Fitting an antibody to the MerR-type domain of MlrA

A small protein surface that mixes charged and oily groups poses an awkward problem: a binder must cover the nonpolar parts without stripping water from charges it cannot pair. The helix-turn-helix MerR-type domain of the Escherichia coli transcriptional regulator MlrA presented such a surface to an antibody Fv.

Target sequence: LYTIGEVALLCDINPVTLRAWQRRYGLLKPQRTDGGHRLFNDADIDRIREIKRWIDNGVQVSKVKMLLSN

Starting Fv: VH: EVQLVQSGAEVKKPGASVKVSCKASGYNFEYASTHWVRQAPGQGLEWIGGIYPGSGLTKYRQKFQGRVTMTADTSTSTVYMELSSLRSEDTAVYYCARFDLSDDDKDAIFGMDVWGQGTLVTVSS VL: DVQVTQSPSSLSASVGDRVTITCRSSQSDPLSADQLMLSWYLHKPGKAPQLLIYEASNLYSGVPDRFSGSGSGTDFTLTISSLQPEDFATYYCMQMIGWPPTFGQGTKVEIK

Folding the sequences together gives this model.
């Protein structure tokens, strides 16, 4: 499992962006520790990379959720 | 009290390696990343790389890739940075810093909030 | 890499002056909801850097409220509303929009 900071490093993405993707756009459903910290598994990492690919190809972040299957 | 304490000054010859330690105390070492930043004489701050101590995950600035290695010992809460193939332009003060990524939405600080005292590394023939 | 450029590179000021330092990034973050990981640091010779402002505008704990940060997109400002003797230092911004993090060149604030 990975913390939000580790995911930011692995995926070359701002942790504030990852929070917004989860909270505002509902794109991610990471696990939480007892202390409320987000934990990401390998499937979450794959999903983050997929989201980034859509946005890099010109899709607005607000429209990505409908393009993700499951 | 949150602290980062670094090892002492080093004098090295070109081609040698240096290993600087950074001992953390007063916080949960596993929920933060440790980053290294240097300042050469007359220059600004330059990020070198970072490590997550629990996983050992590292990322380095491209110009240091192949010359820098960062490791952590969680039993002693200590991070190490080793820089090899030293050149005179590597003369600098090297800082370690905590990047606090505690992911409580109310208290998250996304910045380098605690710094070590610095370690002068001098490379001269 | 995302570059950040500070201005001015140095300035001279007196105690009590209002000081403004700017930081401009070479690009904005296309992946986010307009928030930028930009932070401001104070650095004095012989001492470690000190965090002043994080996430562009949030005052770090223990930092006097004469310091403030503002800006979004590519343009960011650090303001010292009334300069004090302990504020003579070099100031750096740091971006973490993307990897790697980069520091601005620094702004040296000197006594007039």
């Amino acid at each position: 499992l990975y913390t939000i900071g580790e995911v930011a490093l692995l995926c070359d993405i701002n942790p504030v962006t990852l929070r917004a993707w989860q909270r505002r756009y509902g794109l991610l459903k990471p696990q939480r520790t007892d202390g409320g910290h987000r934990l990401f598994n390998d499937a979450d990492i794959d999903r983050i990379r997929e989201i980034k690919r859509w946005i890099d190809n010109g899709v607005q972040v607000s429209k990505v959720k409908m393009l993700l299957s499951n | 009290e949150v602290q980062l304490v670094q090892s002492g000054a080093e004098v090295k010859k070109p081609g040698a390696s240096v290993k600087v330690s950074c001992k953390a105390s007063g916080y949960n070492f596993e929920y933060a990343s440790t980053h290294w930043v240097r300042q050469a004489p007359g220059q600004g701050l330059e990020w070198i790389g970072g490590i997550y101590p629990g996983s050992g995950l590292t990322k380095y600035r491209q110009k240091f890739q192949g010359r820098v290695t960062m490791t952590a010992d969680t039993s002693t809460s200590t991070v190490y940075m080793e820089l090899s193939s030293l050149r005179s332009e590597d003369t600098a003060v090297y800082y370690c810093a905590r990047f606090d990524l505690s992911d409580d939405d109310k208290d998250a600080i996304f910045g380098m909030d605690v710094w070590g005292q610095g370690t002068l590394v001098t490379v001269s023939s | 890499d995302v570059q950040v450029t500070q201005s001015p590179s140095s300035l001279s000021a007196s105690v009590g002056d209002r000081v403004t330092i700017t930081c401009r990034s070479s690009q904005s973050d296309p992946l986010s909801a307009d928030q930028l990981m930009l932070s401001w640091y104070l650095h004095k010779p012989g001492k470690a850097p000190q965090l002043l402002i994080y996430e562009a505008s949030n005052l770090y704990s223990g930092v006097p409220d004469r310091f403030s940060g503002s800006g979004s997109g590519t343009d960011f400002t650090l303001t010292i509303s009334s300069l004090q003797p302990e504020d003579f230092a070099t100031y750096y911004c740091m971006q973490m929009i993307g990897w790697p993090p980069t520091f601005g060149q620094g702004t040296k604030v000197e006594i007039k």

Every structure and effect described here came from computational prediction rather than measurement. Residues are numbered sequentially along each chain, and each candidate was compared with its parent sequence, the best design up to that point.

The first candidate combined heavy-chain p.Gly54Lys and p.Leu101Tyr with light-chain p.Trp99Tyr, and was predicted to be neutral. Neither it nor the starting Fv could be placed reliably on the target, so the parent sequence stayed.

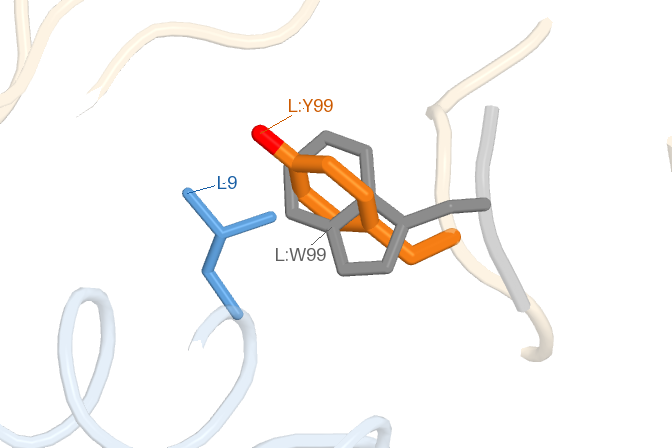
Light-chain p.Trp99Tyr near target Leu9, with the old binder overlaid on the new pose (old side chain gray, new orange, target blue). Throughout, dashed lines are the polar contacts of just the one model drawn; only those that persist from model to model count as bonds in the text.

Heavy-chain p.Tyr52Val and p.Leu101Asn with light-chain p.Leu31Asp ranked just as low as the parent sequence. The binding geometry remained uncertain, and the mutations were dropped.

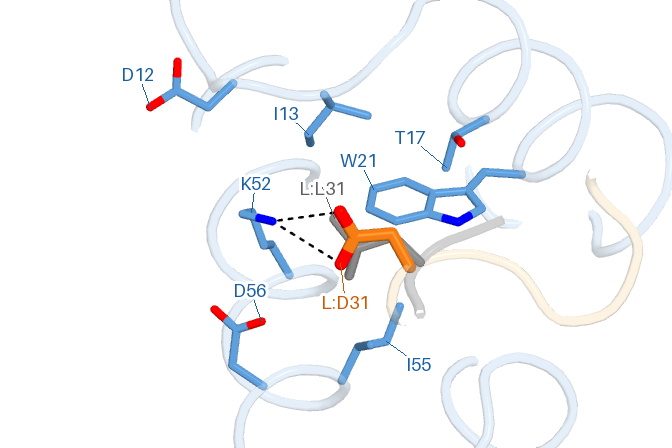
Light-chain p.Leu31Asp with target Trp21, Lys52, Ile55 and Asp56.

Heavy-chain p.Tyr52Phe and p.Leu101His with light-chain p.Trp99Phe gave an equally poor predicted binder. It too lacked dependable contacts to interpret and was set aside.

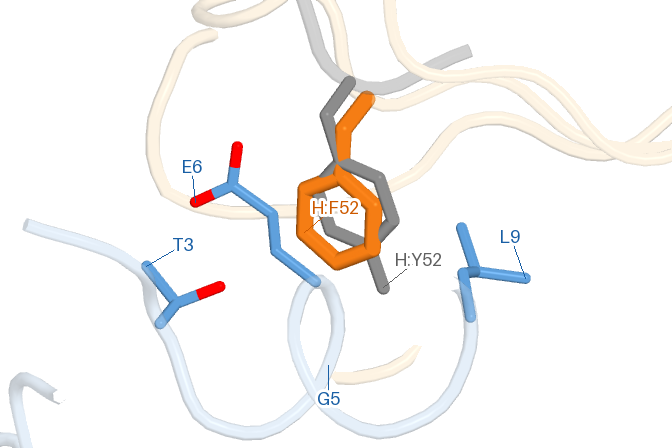
Heavy-chain p.Tyr52Phe with target Thr3, Gly5, Glu6 and Leu9.

Heavy-chain p.Asp104Ser with light-chain p.Leu31Tyr ranked higher and became the parent sequence. A defined pose emerged, in which light-chain Tyr31 in CDR-L1 lay against target Trp21, Lys52, Ile55 and Asp56, with a hydrogen bond to Asp56 and a backbone hydrogen bond to Trp21. Tyrosine plausibly suited this mixed patch by offering both a broad ring and a hydroxyl. Heavy-chain Ser104 in CDR-H3 only grazed target Gly35, Gly36 and His37, though removing a charge there may also have mattered.

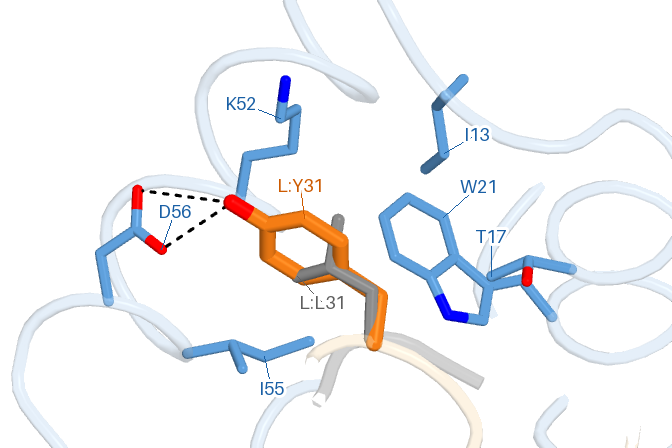
Light-chain p.Leu31Tyr with target Trp21, Lys52, Ile55 and Asp56.

Pairing heavy-chain p.Tyr52Val with light-chain p.Met96Ser was predicted to be neutral, and neither was kept. The smaller valine in CDR-H2 still reached target Glu6 but lost Gly5, while the serine in CDR-L3 hydrogen-bonded to target Asn14, which methionine had only brushed. Gains and losses may have cancelled.

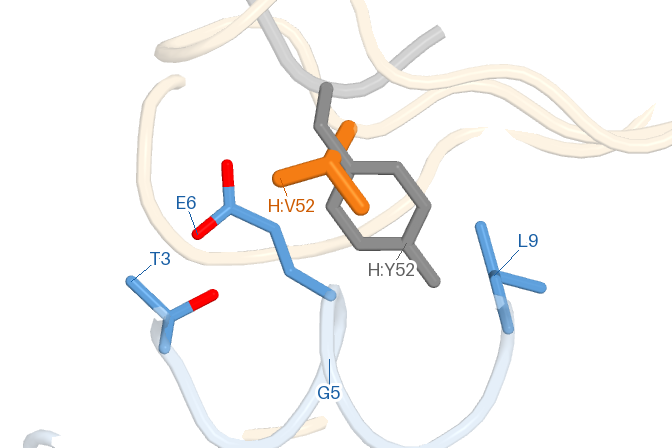
Heavy-chain p.Tyr52Val with target Gly5, Glu6 and Leu9.

Heavy-chain p.Leu101Tyr, p.Asp105Ile and p.Phe110Trp, all in CDR-H3, were together predicted to destabilize the complex and were discarded. Isoleucine gave up the aspartate's salt bridges to target Arg32 and Arg38 without finding a new partner. The tyrosine lost leucine's contact with target Pro15, the tryptophan lost phenylalanine's with Val16, and the pose shifted. Adding bulk while removing a charged anchor may have unsettled the loop.

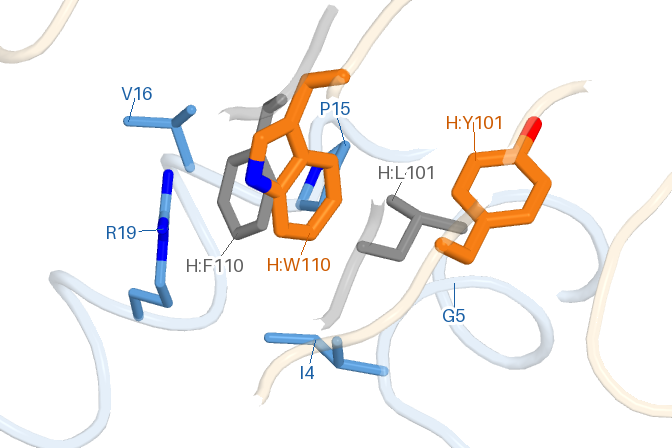
Heavy-chain p.Phe110Trp and p.Leu101Tyr with target Gly5, Pro15, Val16 and Arg19.

A candidate carrying heavy-chain p.Asp105Tyr and p.Phe110Trp ranked about level with the parent sequence, which stood. The same salt bridges disappeared, but tyrosine rested against target Arg23 and hydrogen-bonded to it, while tryptophan preserved the contacts with target Pro15, Val16 and Arg19. Those bridges therefore seemed replaceable.

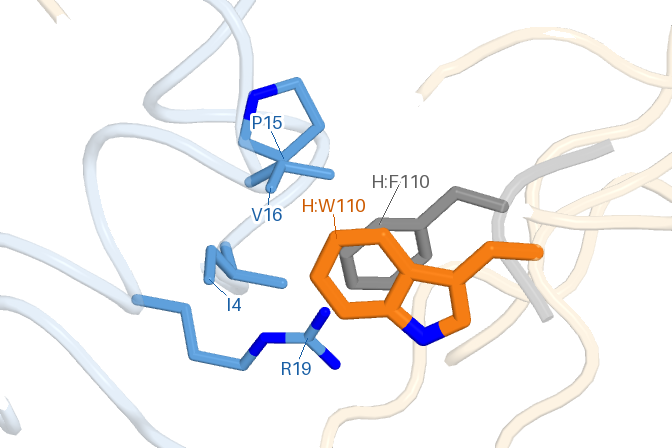
Heavy-chain p.Phe110Trp with target Pro15, Val16 and Arg19.

Heavy-chain p.Asp105Tyr and p.Phe110Val with light-chain p.Gln35Val were expected to leave affinity about the same, and were not retained. This time the tyrosine lay against target Gly35 and Gly36. Heavy-chain Val110 lost the ring's packing, whereas light-chain Val35 in CDR-L1, replacing an unengaged glutamine, met target Val16 and Thr17, perhaps in compensation.

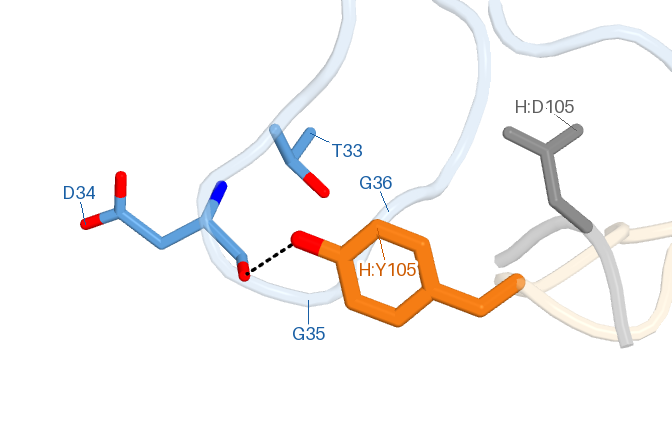
Heavy-chain p.Asp105Tyr near target Asp34, Gly35 and Gly36, with the old binder overlaid on the new pose.

Heavy-chain p.Tyr52Ile and p.Leu101Tyr produced a better predicted binder, and both were carried forward. Isoleucine kept target Glu6 and exchanged Gly5 for Leu9, a natural partner for a branched hydrocarbon. The new tyrosine still covered target Gly5 and traded Pro15 for Ile4. Because p.Leu101Tyr had also appeared in neutral and deleterious combinations, its value probably depended on the accompanying mutations.

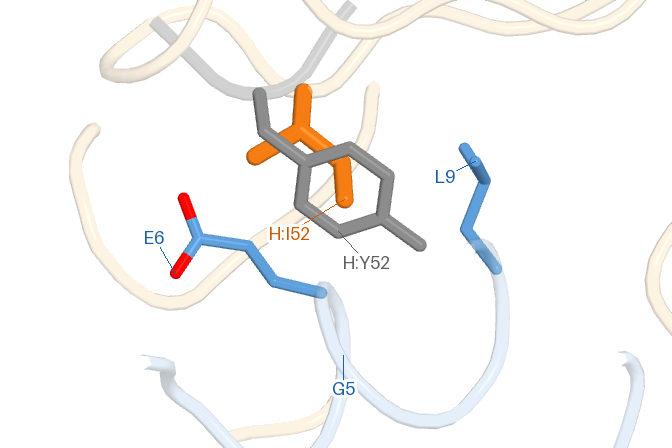
Heavy-chain p.Tyr52Ile with target Gly5, Glu6 and Leu9.

Light-chain p.Asp29Asn and p.Gln35Asp, both in CDR-L1, left the ranking essentially unchanged and were not adopted. Position 29 switched its hydrogen bond from target Asn14 to Thr17, and the new aspartate bonded to both. Elsewhere, heavy-chain Asp107 gained salt bridges to target Arg19 and Arg23 as heavy-chain Asp103 lost contacts, suggesting an even trade.

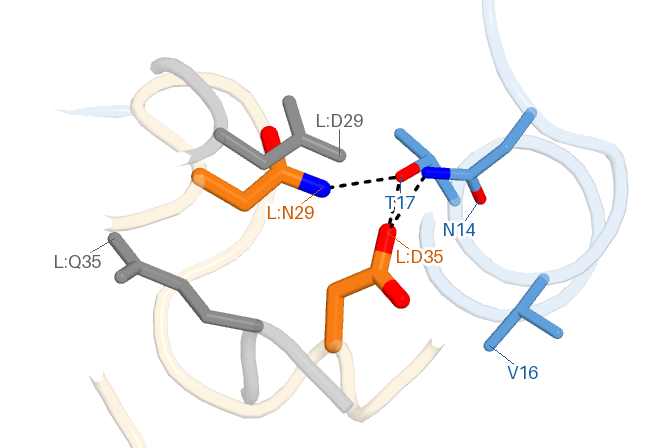
Light-chain p.Gln35Asp and p.Asp29Asn with target Asn14, Val16 and Thr17.

Light-chain p.Ala33Pro, p.Met96Leu and p.Trp99Tyr were jointly predicted to be beneficial and entered the parent sequence. In CDR-L3, tyrosine retained tryptophan's contact with target Leu9 and added Asp12, while leucine preserved a backbone hydrogen bond to target Asn14. Proline, like the alanine before it, only skimmed the target, though it may have stiffened CDR-L1. No single mutation could be credited.

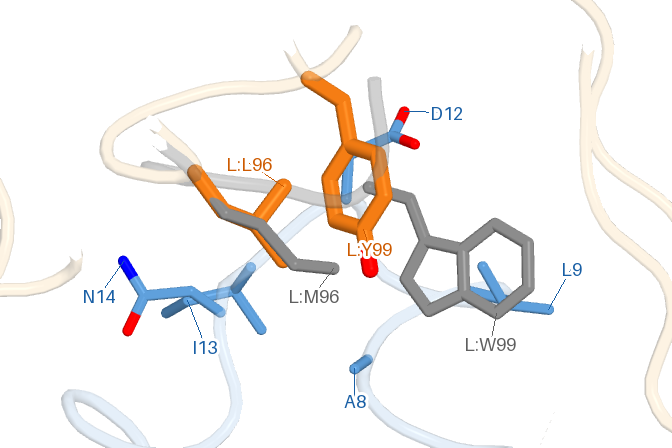
Light-chain p.Trp99Tyr and p.Met96Leu near target Leu9, Asp12 and Asn14, with the old binder overlaid on the new pose.

With light-chain p.Gln35Asp and p.Met37Ala, the next candidate ranked lower and was rejected. The aspartate formed a salt bridge to target Arg24 but lost Val16, which glutamine had by now come to touch. Shortening the CDR-L1 methionine removed its contact with target Pro15. The lost packing may have outweighed the new charge pair.

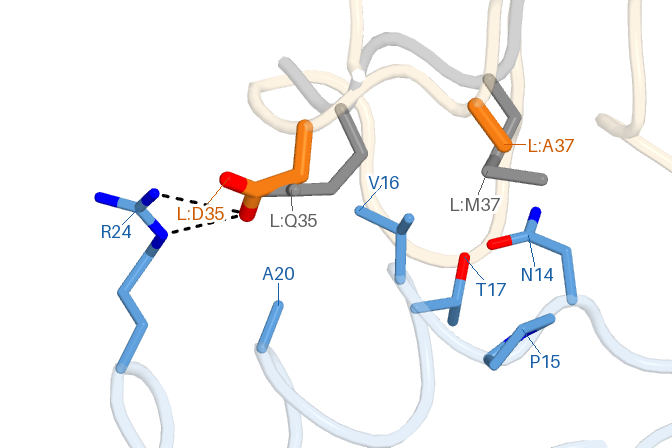
Light-chain p.Gln35Asp and p.Met37Ala with target Pro15, Val16, Ala20 and Arg24.

Heavy-chain p.Ser102Asp with light-chain p.Asp29Asn and p.Gln35Asp was expected to enhance affinity, and all three were kept. In CDR-H3, Asp102 pressed against and hydrogen-bonded to target His37, which serine had scarcely reached. Light-chain Asp35 formed a salt bridge to target Arg24, and light-chain Asn29 held target Thr17 but released Asn14. The light-chain pair had been neutral earlier, which pointed toward the heavy-chain mutation, although the parent sequence had since changed.

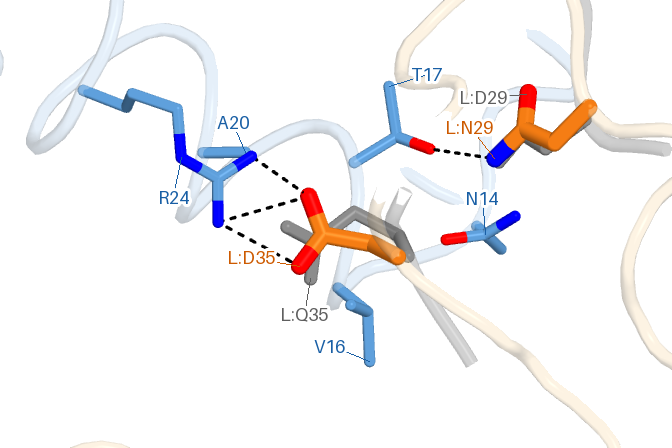
Light-chain p.Gln35Asp and p.Asp29Asn with target Asn14, Val16, Thr17 and Arg24.

Heavy-chain p.Gly54Lys and p.Lys106Pro with light-chain p.Asp34Glu ranked slightly higher and were retained. Neither heavy-chain position, in CDR-H2 and CDR-H3 respectively, engaged the target consistently before or after. Glutamate, one methylene longer than aspartate, turned a glancing CDR-L1 contact with target Arg24 into a salt bridge and hydrogen-bonded to target Tyr25. Heavy-chain Lys59 lost its salt bridge to target Asp12, possibly limiting the gain.

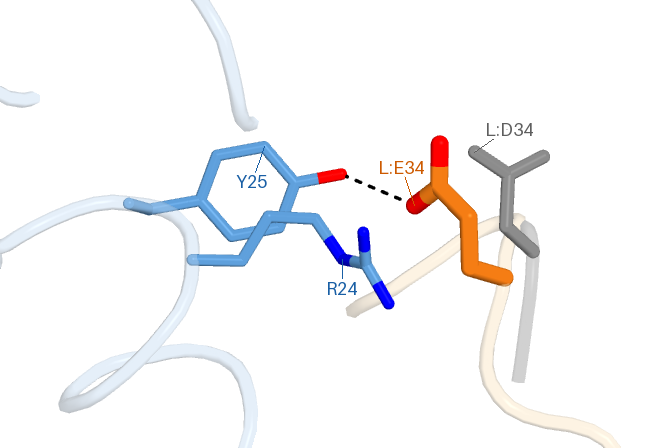
Light-chain p.Asp34Glu with target Arg24 and Tyr25.

That candidate was the best overall, ranking far above the starting Fv with a confidently predicted interface.

Final Fv: VH: EVQLVQSGAEVKKPGASVKVSCKASGYNFEYASTHWVRQAPGQGLEWIGGIIPKSGLTKYRQKFQGRVTMTADTSTSTVYMELSSLRSEDTAVYYCARFDYDDSDPDAIFGMDVWGQGTLVTVSS VL: DVQVTQSPSSLSASVGDRVTITCRSSQSNPYSPEDLMLSWYLHKPGKAPQLLIYEASNLYSGVPDRFSGSGSGTDFTLTISSLQPEDFATYYCMQLIGYPPTFGQGTKVEIK

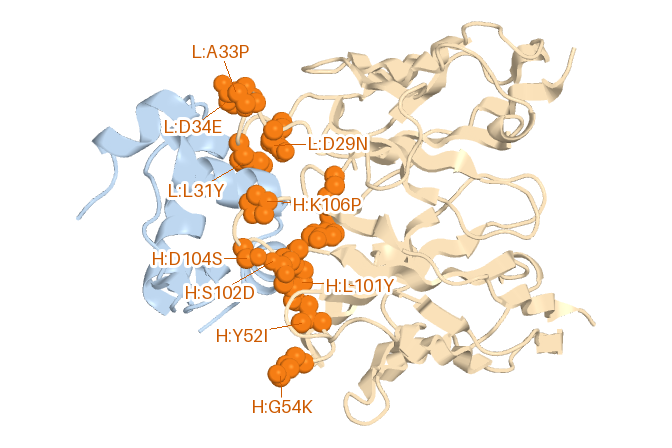
The whole final complex, with the target pale blue, the binder pale orange and side chains that differ from the start as orange spheres.

The predictions favored tyrosine at light-chain position 31, against target Trp21 and Asp56, and nonpolar or aromatic cover for the target helix from Ile4 to Leu10, supplied by heavy-chain Ile52, Leu57 and Tyr101 and light-chain Tyr99. Light-chain Met37 and heavy-chain Ile109 covered target Pro15 and Val16, while the CDR-L3 backbone hydrogen-bonded to target Asn14. Around this packing, the favored design placed acids: heavy-chain Asp102, Asp103 and Asp107 met target His37, Arg38 and Arg23, respectively, and light-chain Glu34 reached target Arg24.

The predictions disfavored combinations that trimmed light-chain Met37 to alanine, or that enlarged CDR-H3 side chains while leaving heavy-chain position 105 without a partner. Overall, they favored adding polar contacts while keeping the target's nonpolar patches covered.